# Interface edits in a nanobody designed against a bacterial DUF5615 domain-containing protein

Target, DUF5615 domain-containing protein: MKLLLDEMWPPDMAGQLRHRGHDVEAVAERPELRGQPDPVVFDIAQTEGRAVVTENVIDYRPLAAVAISRGGSHCGLILTSNRRFPRHDPRTAGRLVTALHELLSRGLDLRDREYWVS

Starting nanobody binder: QVQLQESGGGLVQPGGSLRLSCAASGFSVSDYSLSWVRQAPGEGREWVSYISLKHGIIYYARSVKGRFTIARDNVKNTLYLLMDSLKSDDTAVYYCARLDSDSDGTTHTWHWGQGTQVTVSS

In silico complex, binder last:
Amino acid sequence: MKLLLDEMWPPDMAGQLRHRGHDVEAVAERPELRGQPDPVVFDIAQTEGRAVVTENVIDYRPLAAVAISRGGSHCGLILTSNRRFPRHDPRTAGRLVTALHELLSRGLDLRDREYWVS
Amino acid sequence: QVQLQESGGGLVQPGGSLRLSCAASGFSVSDYSLSWVRQAPGEGREWVSYISLKHGIIYYARSVKGRFTIARDNVKNTLYLLMDSLKSDDTAVYYCARLDSDSDGTTHTWHWGQGTQVTVSS
């Protein structure tokens, strides 16, 4: 399973997950994705076969629903909440890297599904 | 060989309407994801509208939602932006853009048109 971390996550997190042998990229690392609206980011993620990791449920859940409603599919949504992964806490990035490493190591198929990181 | 040519810009009073056209050559508009992007003087680029080929997604920036409509005409091979209820804040150069992806889907670039000026002034 390949991941794309949305723009709110630091690029170093993708590097740490790559160091652990996972195919993970971040919007923040990619000049062609930075500053683009969520629908463009989502569309590119699907073309690359990447599940999107985001806190922005309000914007991404409808995009996934549209992808399915036209007889298509999506590569998965991995959702975080600020309650469990508060972005102001300097430990959050490390905790999320650990949680994503565990998720990726399980070999789950998230095609057409959501997964909440706990 | 691949070309995007915008037209239909001009000077219009607030509350007016314009239709921008993006004539495509070297490819079919039905085969690509396409955007309208605008840039006001001294500002960065703002994605105004986007139409996805693969996932059926249509996007409008909050600032234009309900006023602008993106549409394709496959017969004329043209992308349109229908702009109603224009405001001074809509003054910008408007670009049409095509999303290019390589055959394995790992490299993505935008191919841009030359732009058309829209000026909304009383």
């Amino acid at each position: 399973m390949k991941l794309l971390l949305d723009e709110m996550w630091p690029p170093d997190m993708a590097g740490q997950l790559r160091h652990r042998g996972h195919d993970v990229e971040a919007v923040a690392e990619r000049p062609e994705l930075r500053g683009q609206p969520d629908p463009v980011v989502f569309d590119i993620a699907q073309t690359e076969g990447r599940a999107v990791v985001t806190e922005n449920v309000i914007d991404y859940r409808p995009l996934a629903a549209v992808a399915i409603s036209r007889g298509g599919s999506h590569c998965g949504l991995i959702l975080t909440s600020n309650r469990r992964f508060p972005r102001h806490d300097p430990r959050t990035a490390g905790r999320l890297v650990t949680a994503l490493h565990e998720l990726l190591s399980r070999g789950l198929d998230l095609r057409d599904r959501e997964y909440w990181v706990s | 060989q691949v070309q995007l040519q915008e037209s239909g810009g001009g000077l219009v009073q607030p509350g007016g309407s314009l239709r921008l056209s993006c004539a495509a050559s070297g490819f079919s508009v039905s085969d690509y994801s396409l955007s309208w992007v605008r840039q006001a003087p001294g500002e960065g680029r703002e994605w105004v509208s986007y139409i996805s080929l693969k996932h059926g997604i249509i996007y409008y920036a909050r600032s234009v939602k309900g006023r602008f409509t993106i549409a394709r005409d496959n017969v004329k091979n043209t992308l349109y932006l229908l702009m109603d209820s224009l405001k001074s804040d809509d003054t910008a150069v408007y670009y049409c853009a095509r999303l290019d992806s390589d055959s394995d889907g790992t490299t993505h670039t935008w191919h841009w048109g030359q732009g058309t000026q829209v000026t909304v002034s009383s």

All structures and binding outcomes described here were computational predictions, not experimental measurements.

## Ser101 to Ile, Thr106 to Ser and Thr107 to Arg

These edits lay in the binder's CDR3 loop. In the starting design, the initial baseline, Ser101 grazed target Thr47, Thr106 grazed target Arg30 and Glu48, and Thr107 had no stable contact. The set was predicted to outperform the baseline and was carried forward.

Ile101 packed against target Thr47 and Glu48, while Ser106 remained peripheral. Arg107 formed salt bridges with target Glu25 and Glu32, although it lay against the similarly charged Arg30. Binder His108 also gained hydrogen bonds. Added packing and charge pairing probably helped, but no edit was tested alone.

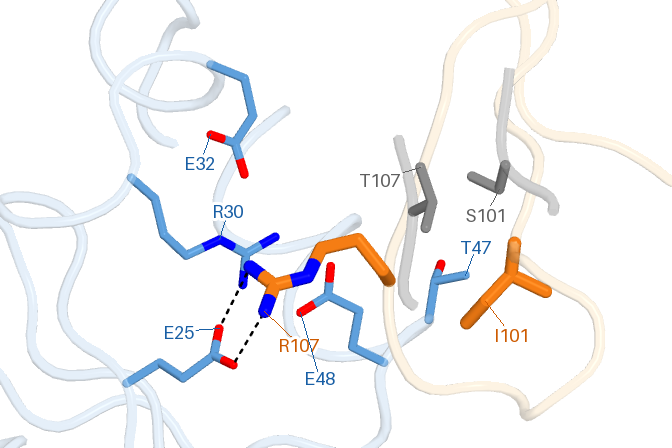
Thr107 to Arg and Ser101 to Ile near target Glu25, Arg30, Glu32, Thr47 and Glu48, with old side chains gray, new ones orange and target residues blue. Throughout, dashed lines are the polar contacts of just the one model drawn; the text follows the consensus of the predictions, so the two can differ.

## Tyr50 to Phe and His108 to Ser

Binder Tyr50 (CDR2) packed against target Val40 and Asp43 and hydrogen-bonded to the latter. His108 (CDR3) hydrogen-bonded to target Arg30 and Glu48 and touched Glu32, Leu33 and Ile44. With both edits, binding was expected to increase, and this variant became the baseline.

Phe50 kept the packing without the hydrogen bond. Ser108 retained side-chain and backbone hydrogen bonds to target Glu48, and the backbone of binder Ser106 gained one to target Arg50. A smaller residue at 108 may have let the loop settle better, though its effect was not separated from that of Phe50.

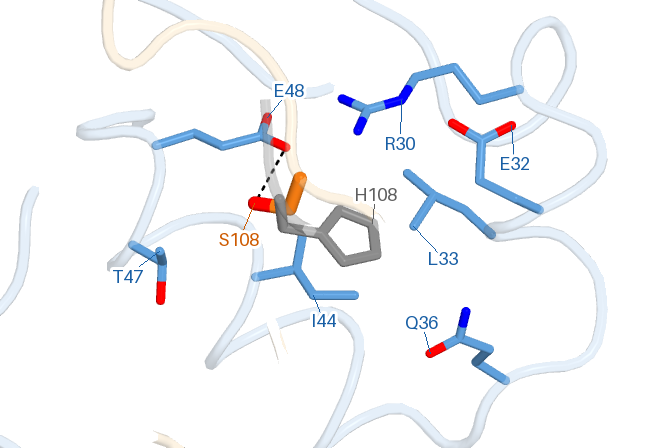
His108 to Ser near target Arg30, Ile44 and Glu48.

## Ile57 to Gln, Gly105 to Lys and Arg107 to Asn

Binder Ile57 (CDR2) rested against target Phe42 and Leu63, Gly105 (CDR3) brushed target Lys2 and Glu48, and Arg107 paired with target Glu25. When these edits were introduced, predicted binding declined sharply, and the baseline stood.

No reliable pose emerged. A polar amide on a hydrophobic patch and a lost salt bridge were both plausible costs.

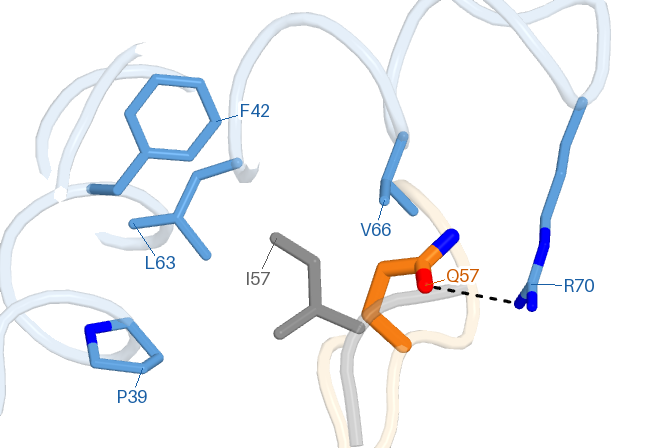
Ile57 to Gln near target Phe42, Leu63 and Val66.

## Phe50 to Tyr, His55 to Arg and Arg107 to Ser

Binder His55 (CDR2) touched target Gln46 and Ala67 and hydrogen-bonded to the Ser73 backbone. Phe50 covered target Val40 and Asp43, and Arg107 held its salt bridge. Grafting on these edits greatly loosened the modelled grip, so they were dropped.

The binder could not be placed with confidence. Since earlier designs had accommodated Tyr50, the long, charged Arg55 or the missing salt bridge seemed likelier causes.

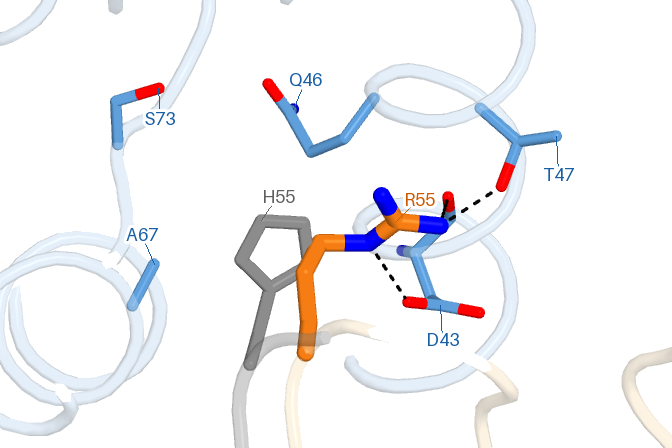
His55 to Arg near target Gln46, Ala67 and Ser73.

## Phe50 to Glu and Trp110 to Gln

Binder Phe50 and Trp110 (CDR3) both lay against target Val40, and Trp110 hydrogen-bonded to target Gln36. The pair was predicted to underperform the baseline by a wide margin.

The pose was uncertain, but the edits removed two aromatic surfaces and would probably have put a negative charge beside target Asp43.

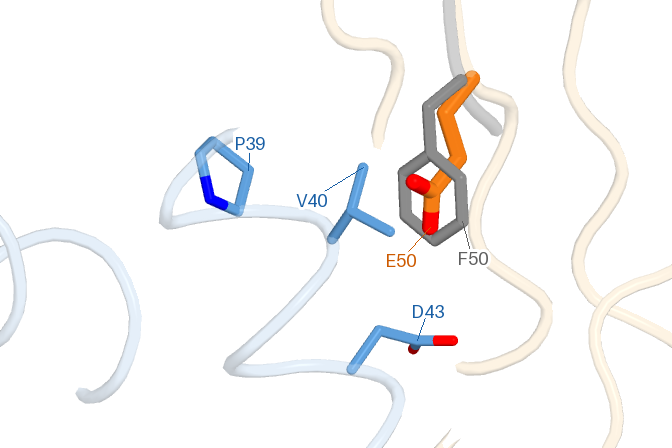
Phe50 to Glu, overlaid on the baseline pose, near target Val40 and Asp43.

## Ile57 to Trp and Gly105 to Tyr

Large aromatics replaced binder Ile57, which contacted target Phe42 and Leu63, and Gly105, which skimmed target Lys2 and Glu48. Binding of this variant was expected to fall far below the baseline.

Trp57 reached target Pro39, Phe42, Leu63 and Val66, while Tyr105 remained marginal. These contacts did not explain the loss; crowding or the removal of a flexible glycine may have contributed.

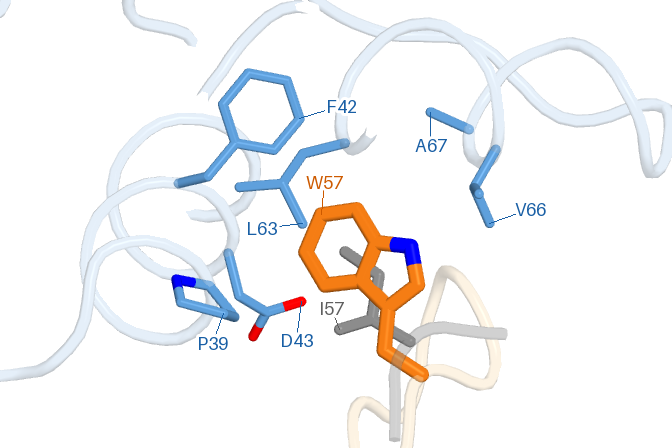
Ile57 to Trp near target Pro39, Phe42, Leu63 and Val66.

## Ser52 to Arg and Trp110 to Gln

Binder Ser52 (CDR2) hydrogen-bonded to target Asp43, and Trp110 engaged target Gln36 and Val40. With these edits introduced, computed binding declined steeply.

No dependable pose was found. Although arginine can pair with aspartate, it may not have fitted a serine's space, and glutamine lacked the indole's broad packing surface.

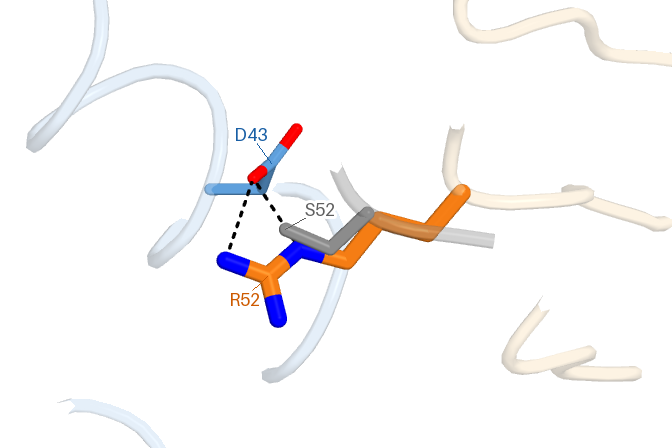
Ser52 to Arg near target Asp43.

## Tyr59 to Trp, Ile101 to Lys and Trp110 to Arg

Binder Tyr59 (CDR2) lay on target Pro37 and Pro39, Ile101 on target Thr47 and Glu48, and Trp110 on target Val40. Adding these edits to the baseline left its predicted grip far weaker.

The new contacts were unresolved. Exchanging two packing residues for flexible cations, while enlarging a third, probably disturbed the fit.

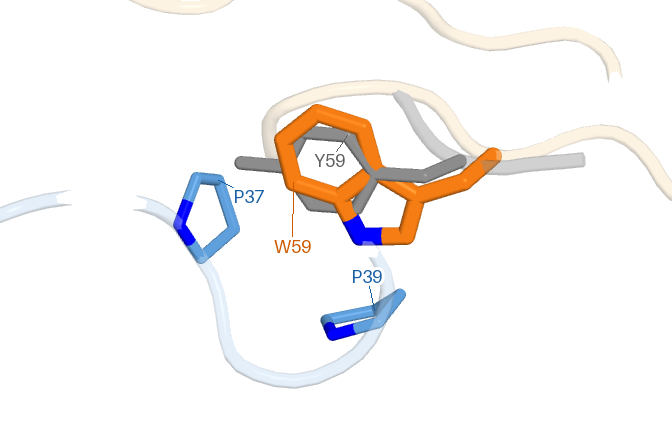
Tyr59 to Trp, overlaid on the baseline pose, near target Pro37 and Pro39.

## Phe50 to Glu and Tyr59 to His

Binder Phe50 contacted target Val40 and Asp43, and Tyr59 covered the two target prolines. This set was computed to perform much worse than the baseline.

As in the earlier Glu50 variant, no clear pose resulted. This was consistent with repulsion from target Asp43, although the smaller, more polar His59 could also have contributed.

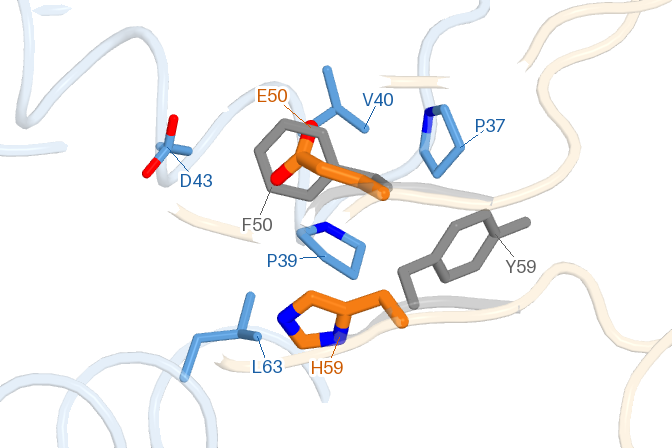
Phe50 to Glu and Tyr59 to His, overlaid on the baseline pose, near target Pro37, Pro39, Val40 and Asp43.

## Tyr59 to Phe and Ser108 to Lys

Binder Tyr59 rested on target Pro37 and Pro39, while Ser108 hydrogen-bonded to target Glu48. For this variant, a large decrease in binding was expected.

The binder's placement was unreliable. Because Phe59 preserved the ring, poor accommodation of the long lysine seemed the likelier explanation, despite the acidic partner nearby.

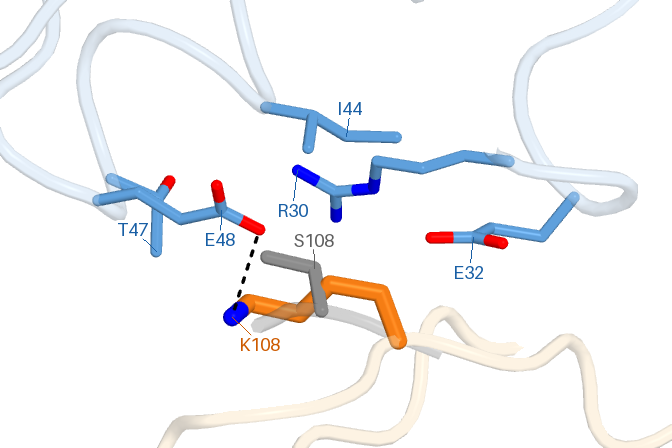
Ser108 to Lys near target Arg30, Ile44 and Glu48.

## Tyr59 to Asn, Ser106 to Thr and Ser108 to Gly

Binder Tyr59 covered the target prolines, the Ser106 backbone bonded to target Arg50, and Ser108 held target Glu48. Introducing the three edits caused a steep decline in modelled binding.

No pose could be trusted. Asn59 lacked a ring and Gly108 a hydroxyl, losses that probably mattered more than restoring the original Thr106.

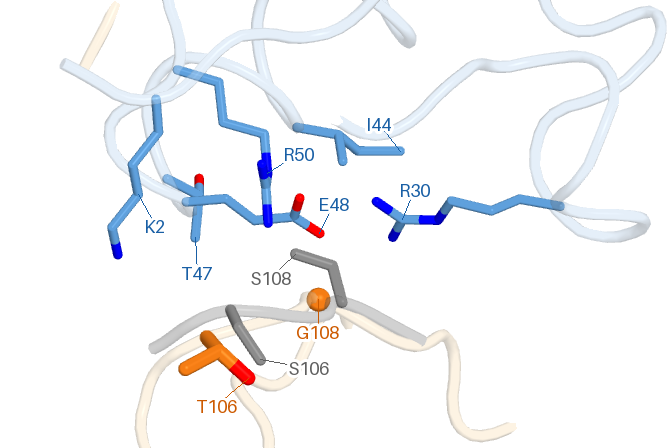
Ser108 to Gly and Ser106 to Thr near target Glu48 and Arg50.

## Ser106 to Ile and Arg107 to Ser

Binder Ser106 and Arg107 linked CDR3 to target Arg50 and Glu25, respectively. Grafted onto the baseline, the edits loosened its computed grip severely.

The complex was poorly defined. Ser107 could not form a salt bridge, and the branched Ile106 may have distorted the loop backbone.

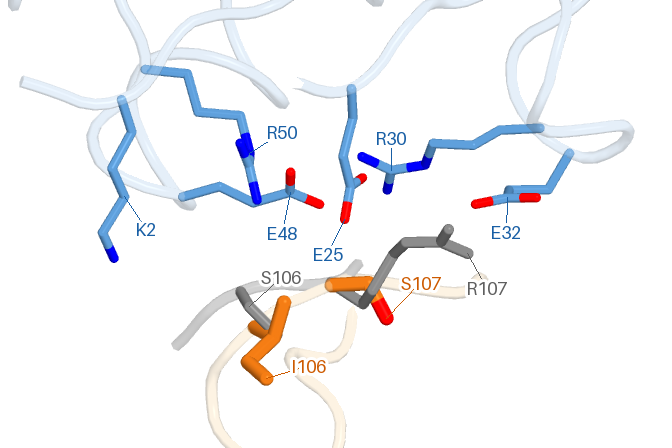
Arg107 to Ser and Ser106 to Ile near target Glu25, Arg30 and Arg50.

## Lys54 to Arg and Arg107 to Ser

Binder Lys54 (CDR2) had no persistent contact, whereas Arg107 paired with target Glu25 and lay along Arg30. This pair was predicted to fall far short of the baseline.

Arg54 found no stable partner, and Ser107 only grazed target Arg30 and Glu48. The lost salt bridge was the simplest explanation, apparently outweighing any relief of repulsion from target Arg30.

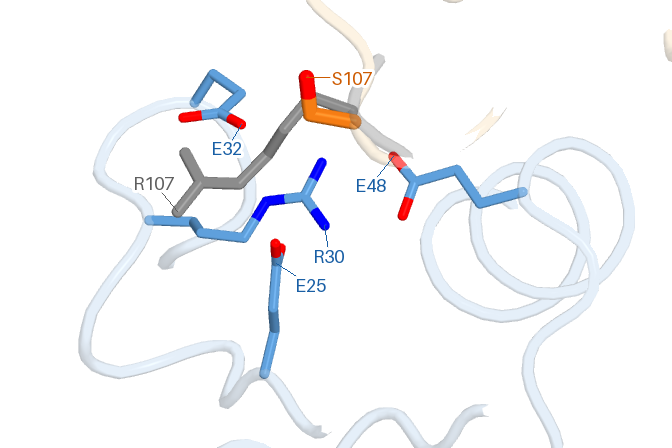
Arg107 to Ser near target Glu25, Arg30 and Glu48.

## Gly56 to Asp and Ser108 to Arg

Binder Gly56 (CDR2) lightly contacted target Val66, and Ser108 hydrogen-bonded to target Glu48. With both replaced, binding was expected to decrease greatly.

No convincing pose emerged. Like lysine, arginine may have been too long for position 108, while Asp56 would have brought charge toward a nonpolar residue.

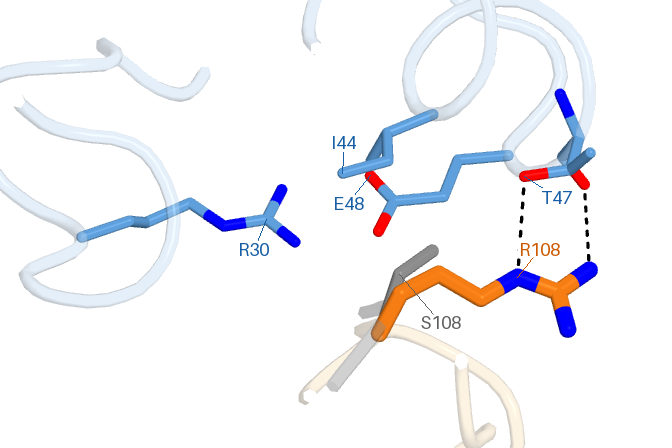
Ser108 to Arg near target Arg30, Ile44 and Glu48.

## Lys54 to Arg and Thr109 to His

Neither binder Lys54 nor Thr109 (CDR3) touched the target consistently. When these edits were introduced, predicted binding improved, and the variant became the baseline.

Arg54 now hydrogen-bonded to target Thr47, while His109 made no lasting contact. Binder Ile57 gained packing with target Val66, as did Arg107 with target Glu25, but Ser52 lost its bond to target Asp43. Arginine's reach may have helped. However, Arg54 had made no such bond alongside Ser107, so its role appeared to depend on context, and His109 could have acted indirectly.

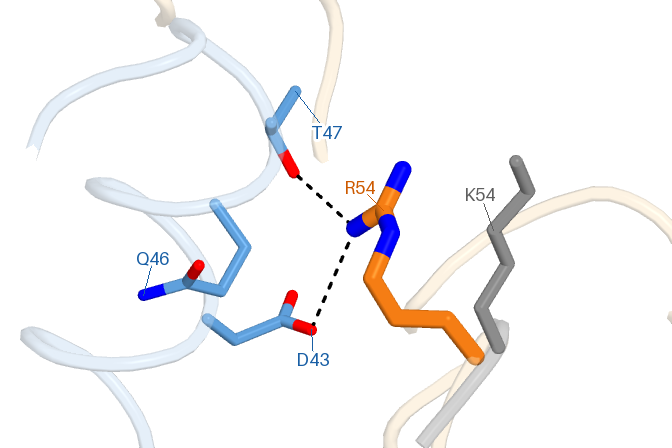
Lys54 to Arg near target Asp43, Gln46 and Thr47.

## Leu99 to Val and Ile101 to Asn

In the binder's CDR3, Leu99 packed against target Ile44 and Thr47, and Ile101 against target Thr47 and Glu48. Grafting on these edits greatly weakened the predicted grip, and neither was kept.

The pose was indeterminate. Shortening one side chain and making the other polar probably eroded packing along this target helix.

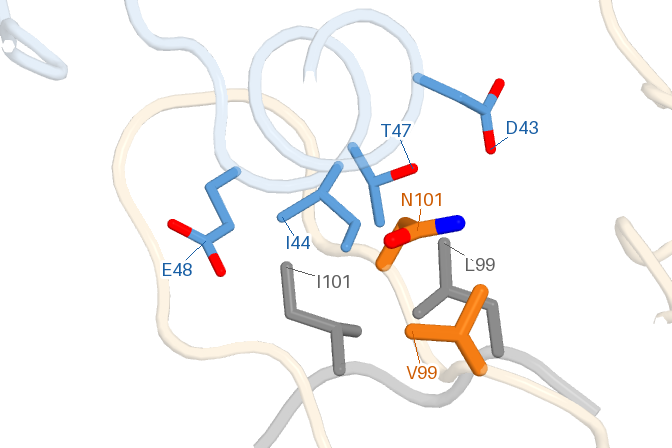
Ile101 to Asn and Leu99 to Val, overlaid on the baseline pose, near target Ile44, Thr47 and Glu48.

## Ser33 to Lys, Arg107 to Asn and Ser108 to Val

Binder Ser33 (CDR1), Arg107 and Ser108 each engaged a target acid: Asp43, Glu25 and Glu48, respectively. The set was predicted to underperform the baseline heavily.

New contacts could not be assigned. Losing two hydroxyls and a salt bridge plausibly left these acids without suitable partners.

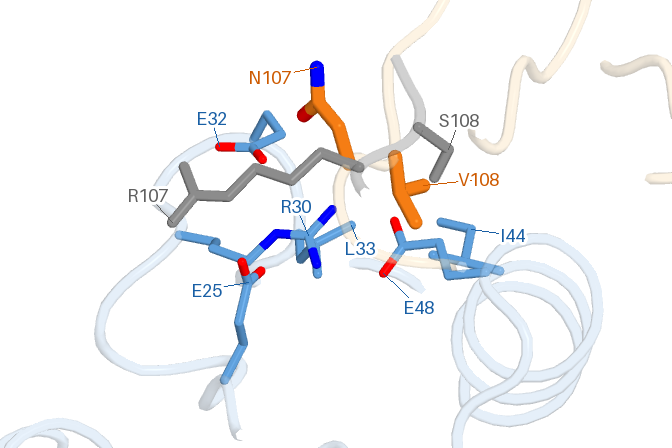
Ser108 to Val and Arg107 to Asn, overlaid on the baseline pose, near target Glu25, Arg30 and Glu48.

## Ile57 to Val, Leu99 to Lys and Ser106 to Tyr

Binder Ile57 touched target Leu63 and Val66, Leu99 touched target Ile44 and Thr47, and the Ser106 backbone bonded to target Arg50. This variant was expected to bind far more weakly than the baseline.

Its pose was unresolved. A charge beside target Ile44 and a bulky ring in CDR3 were both possible causes.

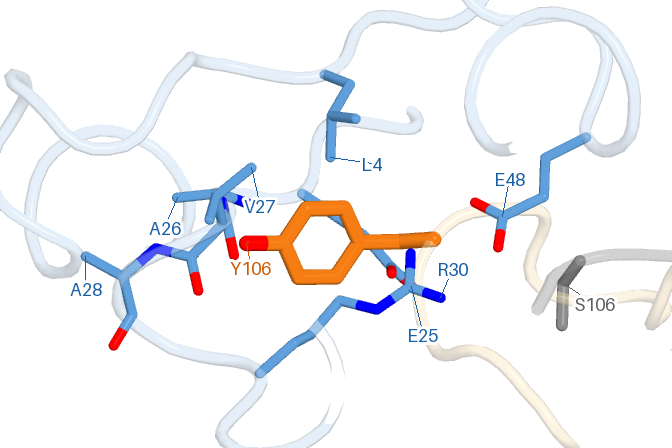
Ser106 to Tyr, overlaid on the baseline pose, near target Glu25, Arg30 and Glu48.

## His55 to Phe and Arg107 to Ser

Binder His55 contacted target Gln46, Ala67 and the Ser73 backbone, and Arg107 paired with target Glu25. When both edits were introduced, computed binding declined, and the baseline was retained.

Phe55 packed against target Phe42, Gln46 and Ala67, and its backbone hydrogen-bonded to target Arg70. Binder Ser52 regained its bond to target Asp43, but Ser107 made only glancing contacts. The decline was milder than in other Ser107 variants, so the CDR2 contacts may have partly offset the missing salt bridge, although the baselines differed.

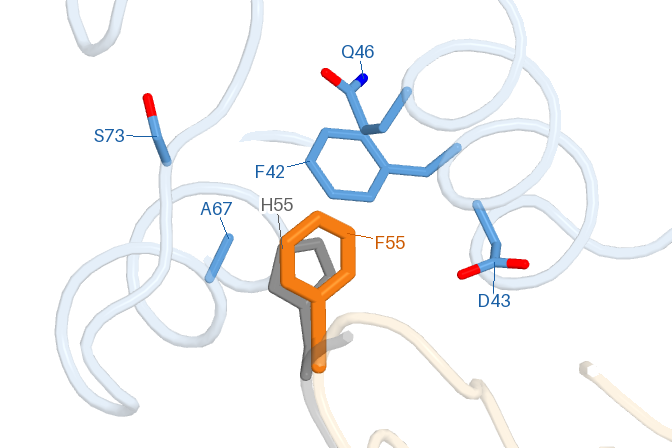
His55 to Phe near target Phe42, Gln46, Ala67 and Ser73.

## Final design and the target's preferences

The best design carried Tyr50 to Phe, Lys54 to Arg, Ser101 to Ile, Thr106 to Ser, Thr107 to Arg, His108 to Ser and Thr109 to His. It was predicted to bind far better than the starting nanobody, with moderate confidence in the interface.

Final binder: QVQLQESGGGLVQPGGSLRLSCAASGFSVSDYSLSWVRQAPGEGREWVSFISLRHGIIYYARSVKGRFTIARDNVKNTLYLLMDSLKSDDTAVYYCARLDIDSDGSRSHWHWGQGTQVTVSS

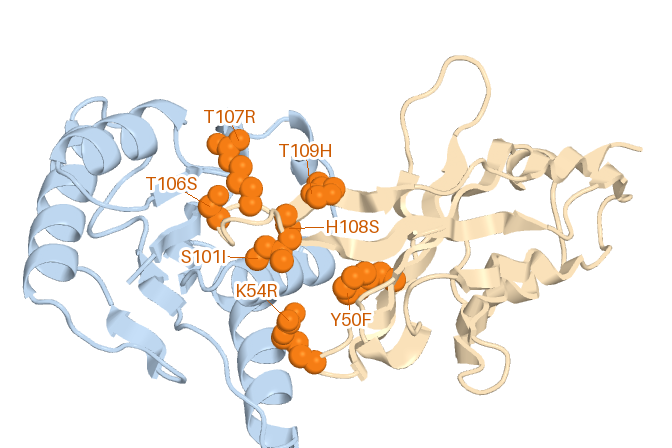
The whole final complex, with the target pale blue, the binder pale orange and side chains differing from the start as orange spheres.

Because edits always came in groups, preferences at single positions remained inferences. The predictions favored aromatic binder residues over the target's Gln36 to Asp43 stretch: framework Trp47 (never edited), Phe50, Tyr59 and Trp110. They favored medium-sized aliphatic side chains on the helices, with Ile57 against target Leu63 and Val66, and Leu99 and Ile101 along target Ile44, Thr47 and Glu48.

Among polar contacts, they favored Arg107 opposite target Glu25, since every variant that replaced it fared worse. Small serines suited binder positions 33, 106 and 108, facing target Asp43, Arg50 and Glu48, while Arg54 and His55 supplied hydrogen bonds to target Thr47 and Ser73.

The predictions argued against an acid at binder position 50, charged or amide side chains in place of the packing residues, and long cations at positions 33, 52 or 108, even with a target acid nearby.